# Mutating a minibinder against KdsC

The target was the bacterial 3-deoxy-D-manno-octulosonate 8-phosphate phosphatase KdsC.

Target sequence: MATVVTNFSARLLLRAQGIRVVFFDVDGVLTDGSLYFTDQGEAIKRFNTLDGHGLKLLQRVGIVPAVITGRDSKPLRLRLAALGIEHVHYGTEDKRPAAEQTLKALGLTWNQAAGMGDDWPDLSVMQRCALACAPCNAHAEVKTIAHYITGARGGEGAVREFCDVLLTASGRYEALLQEHR

Starting minibinder sequence: SMTKAELRVRIAEVKAQIAVKNAKFKPVYAEAKRLIDEDEDTAAAKRMFKKNQTISQQLIALYTELRALKKELAQ

Predicted complex (target, then binder):
Amino acid sequence: MATVVTNFSARLLLRAQGIRVVFFDVDGVLTDGSLYFTDQGEAIKRFNTLDGHGLKLLQRVGIVPAVITGRDSKPLRLRLAALGIEHVHYGTEDKRPAAEQTLKALGLTWNQAAGMGDDWPDLSVMQRCALACAPCNAHAEVKTIAHYITGARGGEGAVREFCDVLLTASGRYEALLQEHR
Amino acid sequence: SMTKAELRVRIAEVKAQIAVKNAKFKPVYAEAKRLIDEDEDTAAAKRMFKKNQTISQQLIALYTELRALKKELAQ
């Protein structure tokens, strides 16, 4: 993946060039979809550090990550807070109104939005976005409407891979990489 | 460090700049997308993408400033 820029199609990069906000699901996108329960409820979520860095880089270049999730847990809130993600809707499967609220607050339209999801609750947002992305282990129906399917699985760098697309299309990828060398 | 009145003026200026740049960006973006979607001229679409890159970066910076100004005004 050292030359990720050369692997992205012109069609993908063009769609990504207009993106100013990205709606992310959590389970199956930032995670592998596993839930770890005890008799006290959901106790653990497993996140990927590459994804976290990708999300920080998006924010740094001014592309806004937003999260809409059907779940609400302390591990999730702590993770999103550590990443500095400010636009979050917890505990909703009806994702379209949450996405529209975020777009209004940002002064953006659907044509400036991307969505990354893995399951049927994500379809309402993904179908309206200018760019829809799915992890390779997403549900088959979700993958049929995606413009881009990541080579990486959810919770295993899929979000980072999509961040790299957006950073490349923004024209900031190479400069950000050089700052780390 | 800006007053609320100064913030409102700067917000209006940034919004106006966004509008001017979007007026240049959006037609080029839409035509490049049409060329790609219709499988007509991929080379022309790539040139239009490159032409739009500076404006895209400027738009991202302006939206970033707008968010920061609105957050400060809301305090």

All structures and effects on binding were computed rather than measured.

## Trial 1: K71E

The binder mutation K71E was predicted to impair binding severely. K71, on helix 2, had formed a salt bridge with E86 in a target loop. Glutamate put two negative charges side by side, probably turning attraction into repulsion, and binder R67 also lost its hydrogen bond to the backbone of target G62. The starting design remained the parent.

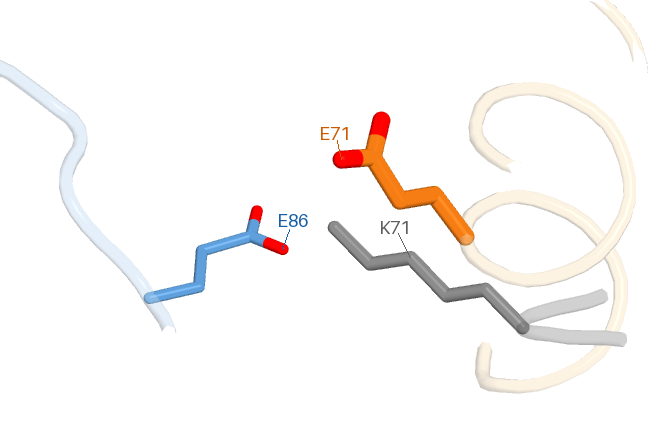
K71E beside target E86, with the old side chain in gray, the new one in orange and target residues in blue. The close-ups each come from a single predicted structure, whose polar contacts are dashed; the text goes by what most predictions agree on, which may be fewer bonds.

## Trial 2: Q57H

With Q57H, the modelled interface deteriorated sharply. The glutamine, on helix 2, had hydrogen-bonded to the backbone of target S170. Histidine kept such a bond and added packing against target G171, so the contacts did not explain the decline. The mutation was dropped.

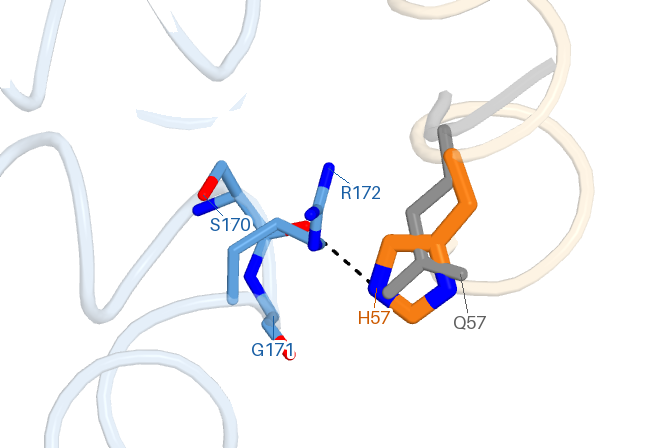
Q57H with target S170, G171 and R172.

## Trial 3: K33M

K33M was expected to enhance affinity. On helix 1, the lysine had held its positive charge near the equally positive target R15. Methionine instead packed against target L14 and R15. An uncharged side chain probably suited this spot because it relieved repulsion while covering a hydrophobic part of the target helix. This variant became the parent.

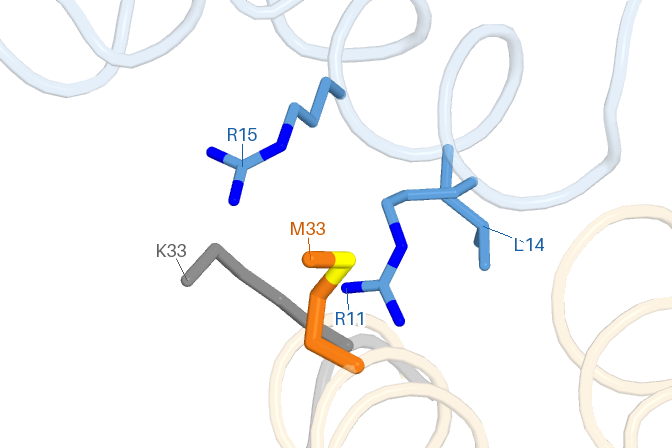
K33M with target R11, L14 and R15.

## Trial 4: I36H/M48L

The pair I36H/M48L was superior to the parent by the score. I36, on helix 1, had packed against target R11 and made a backbone hydrogen bond with it. Histidine lost that bond but packed against both R11 and L14 of the target. Position 48, on helix 2, made no lasting target contact as either methionine or leucine. Binder A32 and K46 lost their packing on target L14 and A10, respectively.

The ring may have fitted this surface better, but neither mutation was tried alone, so the gain could not be assigned. Both were carried forward.

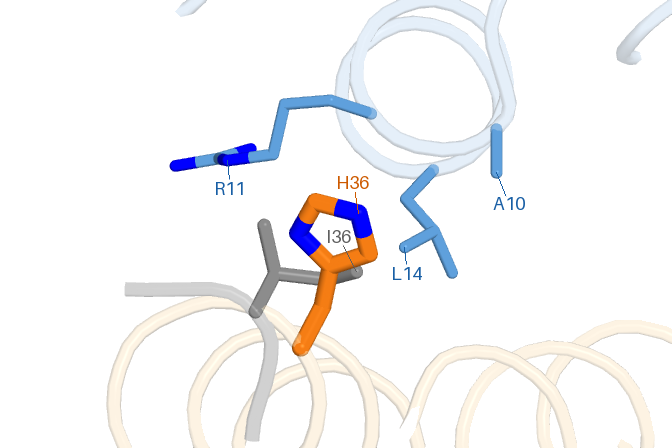
I36H with target A10, R11 and L14.

## Trial 5: F49L/Q53W

Affinity was expected to fall steeply with F49L/Q53W. F49, on helix 2, had packed against target L13, L14, Q17 and A169. The smaller leucine kept the backbone hydrogen bond with Q17 but packed only on the two target leucines. One turn along, tryptophan retained Q53's hydrogen bond to the backbone of target A169 and reached target G171, but gave up the bond to Q17.

Contacts shifted elsewhere too: binder Y29 lost its hydrogen bond to the backbone of target R15 and packed on L14. Reduced engagement of target Q17 was a plausible cause, to which either mutation could have contributed. Neither was kept.

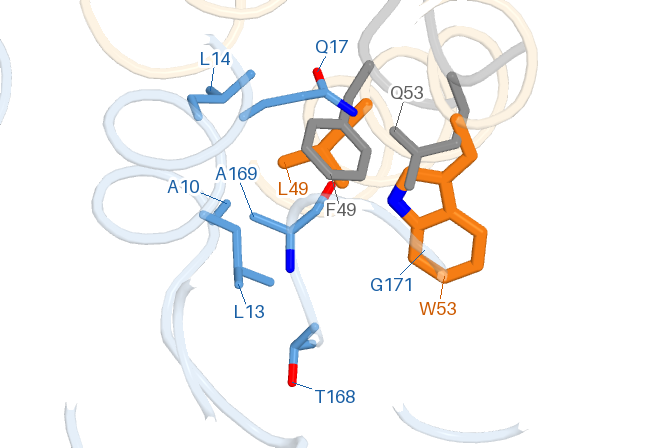
F49L/Q53W with target L13, L14, Q17, A169 and G171.

## Trial 6: F25P/K46E

F25P/K46E proved far inferior by the score. In the parent, F25 on helix 1 had packed against target Q17 and G18, while K46 on helix 2 only grazed target A10. The variant could not be placed reliably on the target, leaving no new contacts to interpret. Proline tends to disrupt helices, but this trial could not separate its effect from the charge reversal. The parent was retained.

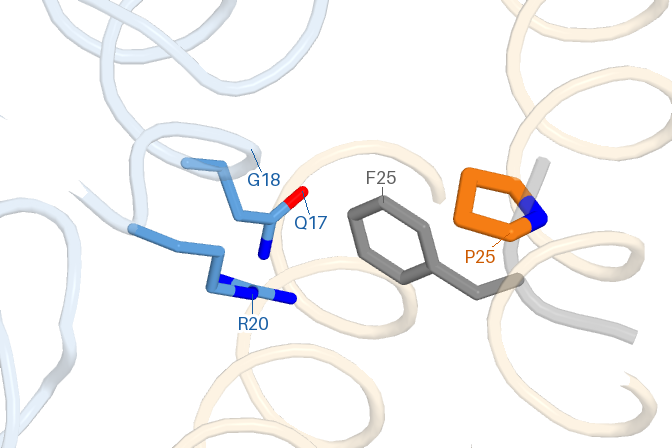
F25P, laid onto the parent's pose, with target Q17, G18 and R20.

## Trial 7: I60T

The modelled interface deteriorated with I60T. The isoleucine, on helix 2, had packed against R20 and G62 in the target's loops. Threonine still touched G62 but hydrogen-bonded to R20 instead of packing on it. Binder S56 and L59 gained contacts with R20, while binder Q53 lost its hydrogen bond to target Q17. The new polar contacts apparently did not compensate for the lost hydrophobic surface and the lost bond, and I60 stayed.

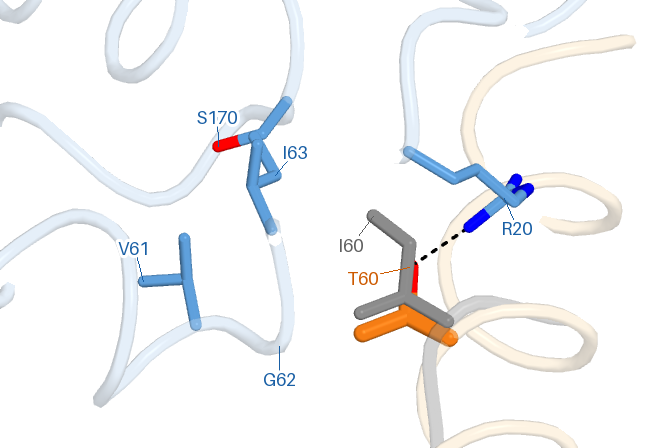
I60T with target R20, V61 and G62.

## Trial 8: F25P

On its own, F25P was predicted to impair binding severely. Again no reliable complex emerged, showing that the proline was sufficient for such a decline without K46E. It removed the aromatic ring that had lain against target Q17 and G18, where glycine's lack of a side chain allows a close approach. Proline also lacks the backbone NH used in helical hydrogen bonds and may have distorted helix 1. The mutation was discarded.

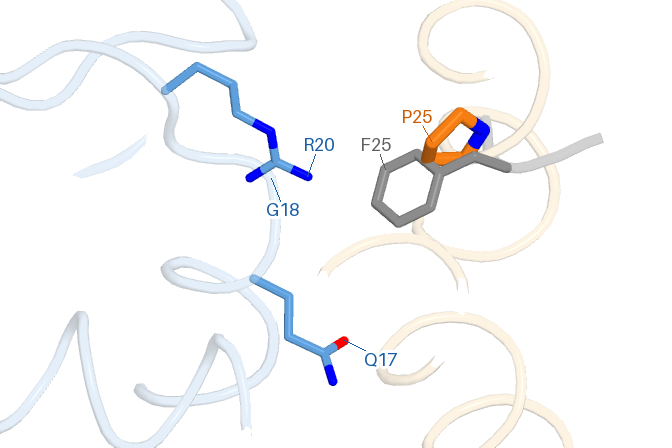
F25P with target Q17, G18 and R20.

## Trial 9: A45G/S56Q

A45G/S56Q, both on helix 2, was expected to reduce affinity greatly. Glycine lost the alanine's packing against target L14. S56 had hydrogen-bonded to target R20 and the backbone of Q17, whereas glutamine merely brushed target G18, I19, R20 and S170. Binder Y29 and Q53 also lost hydrogen bonds to target R15 and Q17, respectively.

Glutamine may have been too long for the serine's site, and glycine may have loosened the helix, but their effects were not separated. The parent was unchanged.

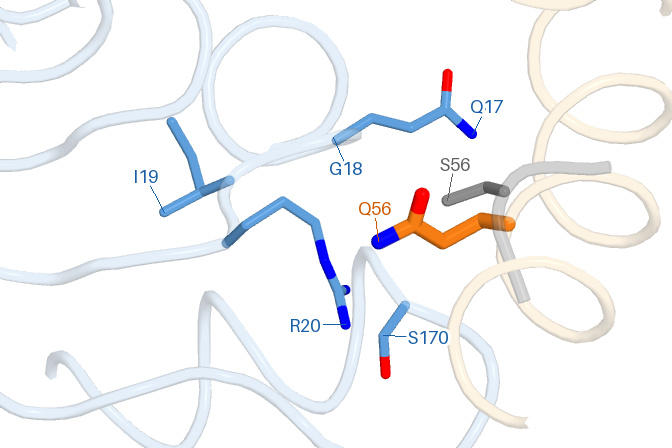
S56Q with target Q17, G18, I19, R20 and S170.

## Trial 10: F49Y/Y63Q

By the score, F49Y/Y63Q was inferior to the parent. Tyrosine at 49 preserved the phenylalanine's contacts except for packing on target A169. Farther along helix 2, Y63 had packed against target R20 and L108 and hydrogen-bonded to Q112, and glutamine kept only the L108 contact. Either an added hydroxyl near a nonpolar patch or the loss of a long aromatic side chain could have been responsible. Both mutations were dropped.

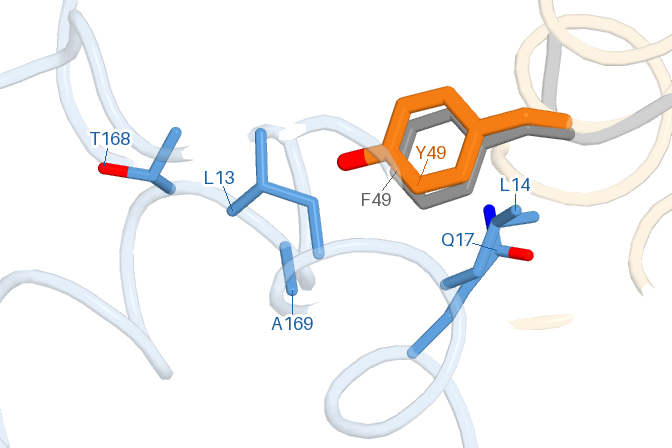
F49Y with target L13, L14, Q17 and A169.

## Trial 11: H36Q

A large loss of affinity was predicted for H36Q. The histidine had packed against target R11 and L14, and with glutamine the binder's position became uncertain. Isoleucine had also supported a defined interface here, suggesting that the site needed a ring or a hydrophobic group for packing, which a flexible amide supplied poorly. H36 was kept.

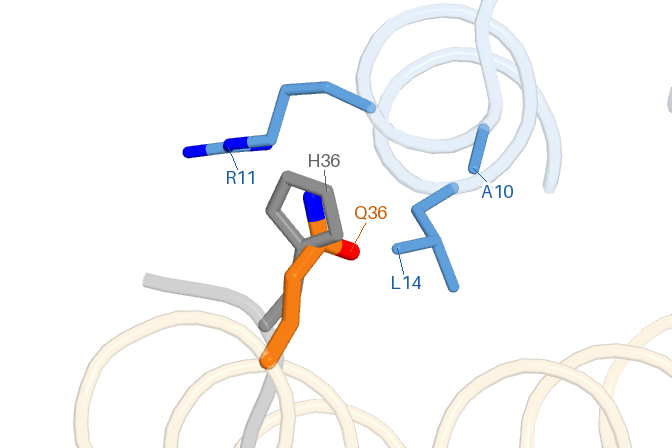
H36Q, laid onto the parent's pose, with target A10, R11 and L14.

## Trial 12: Q57G

Q57G was predicted to impair binding. Glycine lost the hydrogen bond to the backbone of target S170 and made no lasting contact in its place. On helix 1, binder M33 and H36 stopped packing on target L14, while A32 took up that contact and Y29 packed on target G18.

The missing bond and glycine's low helix propensity may both have mattered. Histidine had kept the bond yet suffered a larger decline, so that bond alone could not explain the preference for glutamine. Q57 stayed.

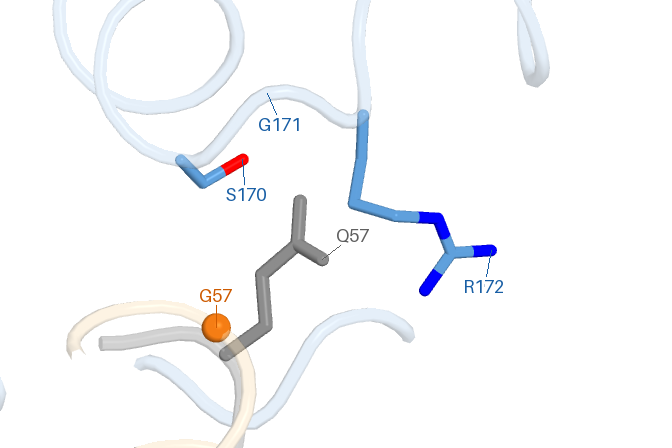
Q57G with target S170, G171 and R172.

## Trial 13: N22Q/K46D

The modelled interface deteriorated drastically with N22Q/K46D. N22, on helix 1, had only skimmed target Q112, and K46 was similarly marginal at target A10. Such light contacts did not explain why the variant had no dependable placement. Aspartate is a poor helix former and reversed the charge at 46, but its role was not isolated. Neither mutation was adopted.

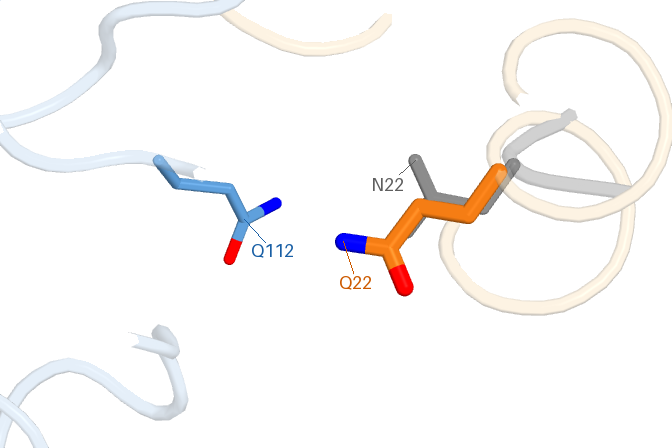
N22Q, laid onto the parent's pose, with target Q112.

## Trial 14: F25N/I60W

Binding was predicted to suffer greatly from F25N/I60W. Asparagine lost F25's packing against target Q17 and G18, and tryptophan kept I60's contact with target R20 but not G62. Binder F49 lost its packing on target A169 and its backbone hydrogen bond with Q17, and binder Y29 lost its bond to target R15.

New packing elsewhere on target L14 and Q17 did not offset these losses. Removing a ring at one site and adding bulk at another may have shifted the binder. The parent stood.

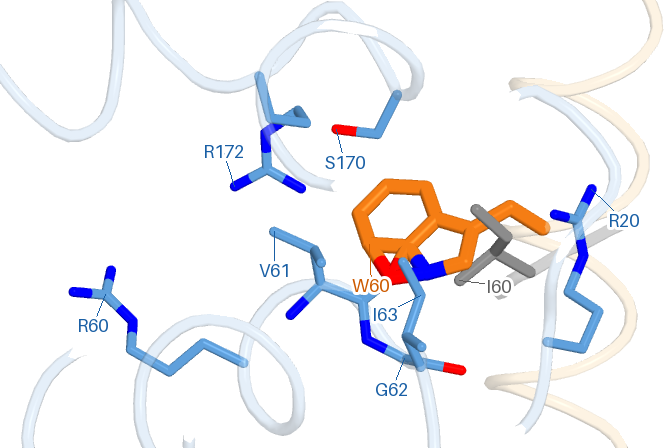
I60W with target R20, V61, G62 and S170.

## Trial 15: K26W

The modelled interface improved with K26W. The lysine, on helix 1, had made no persistent target contact, whereas tryptophan packed against N111 and Q112 in a target loop. Its broad ring probably extended the interface by lying against these polar residues, and no existing contact was lost. This variant became the parent.

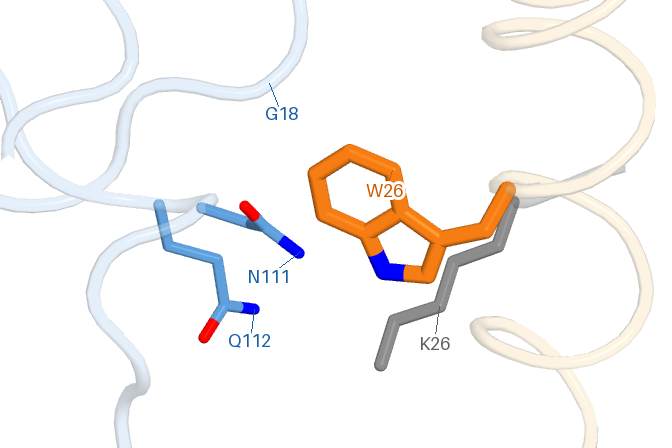
K26W with target G18, N111 and Q112.

## Trial 16: F49L/S56P

F49L/S56P was expected to reduce affinity drastically. The parent's F49 had packed against target L13, L14, Q17 and A169, and S56 had hydrogen-bonded to target Q17 and R20. The variant had no trustworthy placement. Leucine offered less packing surface, while proline removed the serine hydroxyl and may have kinked helix 2. Their shares of the decline were unknown, and both were discarded.

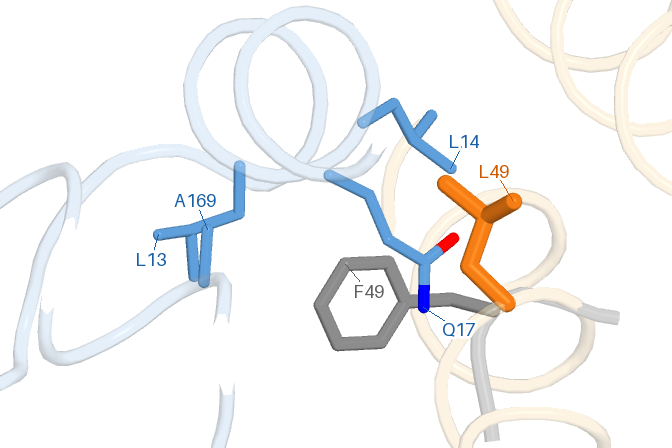
F49L, laid onto the parent's pose, with target L13, L14, Q17 and A169.

## Trial 17: M33L

M33L left predicted binding essentially unchanged. Leucine kept the methionine's packing on target L14 but not R15, and binder W26 gained a contact with target G18. This suggested that an uncharged side chain covering L14 mattered more than methionine itself. The parent kept M33.

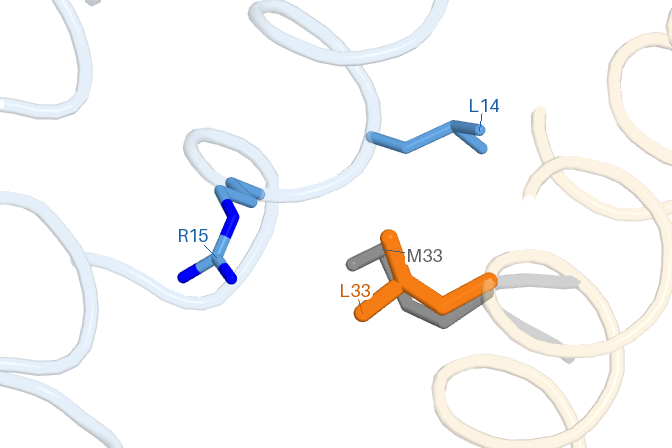
M33L with target L14 and R15.

## The final design

The best design came from trial 15 and carried K26W/K33M/I36H/M48L. It was far superior to the starting design by the score, and its interface was predicted with confidence.

Final sequence: SMTKAELRVRIAEVKAQIAVKNAKFWPVYAEAMRLHDEDEDTAAAKRLFKKNQTISQQLIALYTELRALKKELAQ

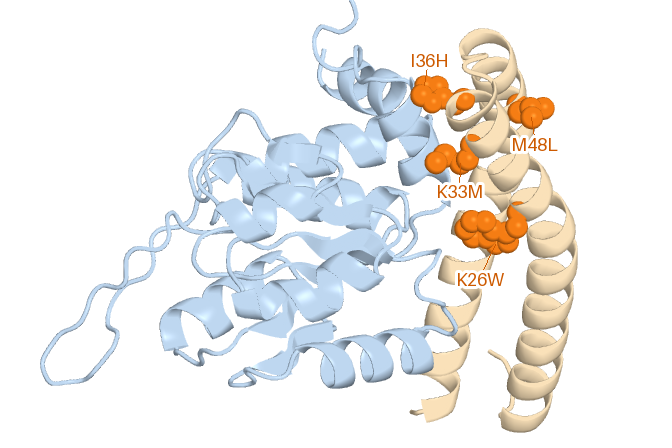
The final complex, with the target in pale blue, the binder in pale orange and side chains that differ from the start as orange spheres.

## What this target wants from a binder

On binder helix 1, the predictions favored broad packing surfaces: F25 against target Q17 and G18, W26 against N111 and Q112, methionine or leucine at 33 over L14, and H36 against R11 and L14. Binder Y29 hydrogen-bonded to the backbone of target R15 and binder D37 formed a salt bridge with target R11, though neither position was varied.

On helix 2, they favored hydrophobic I60 against target R20 and G62, Q57 at the backbone of target S170, and a positive charge at 71 opposite target E86. Binder F49, Q53 and S56 surrounded target Q17, and binder Y63 reached target L108 and Q112. These four were changed only in double mutants, so their individual importance was less certain. The unvaried binder R67 contacted target G62, V64 and L106.

The predictions argued against placing like charges near target R15 or E86, putting proline or glycine in the contacting stretches of the helices, and trading packing side chains for polar ones such as threonine at 60 or glutamine at 36.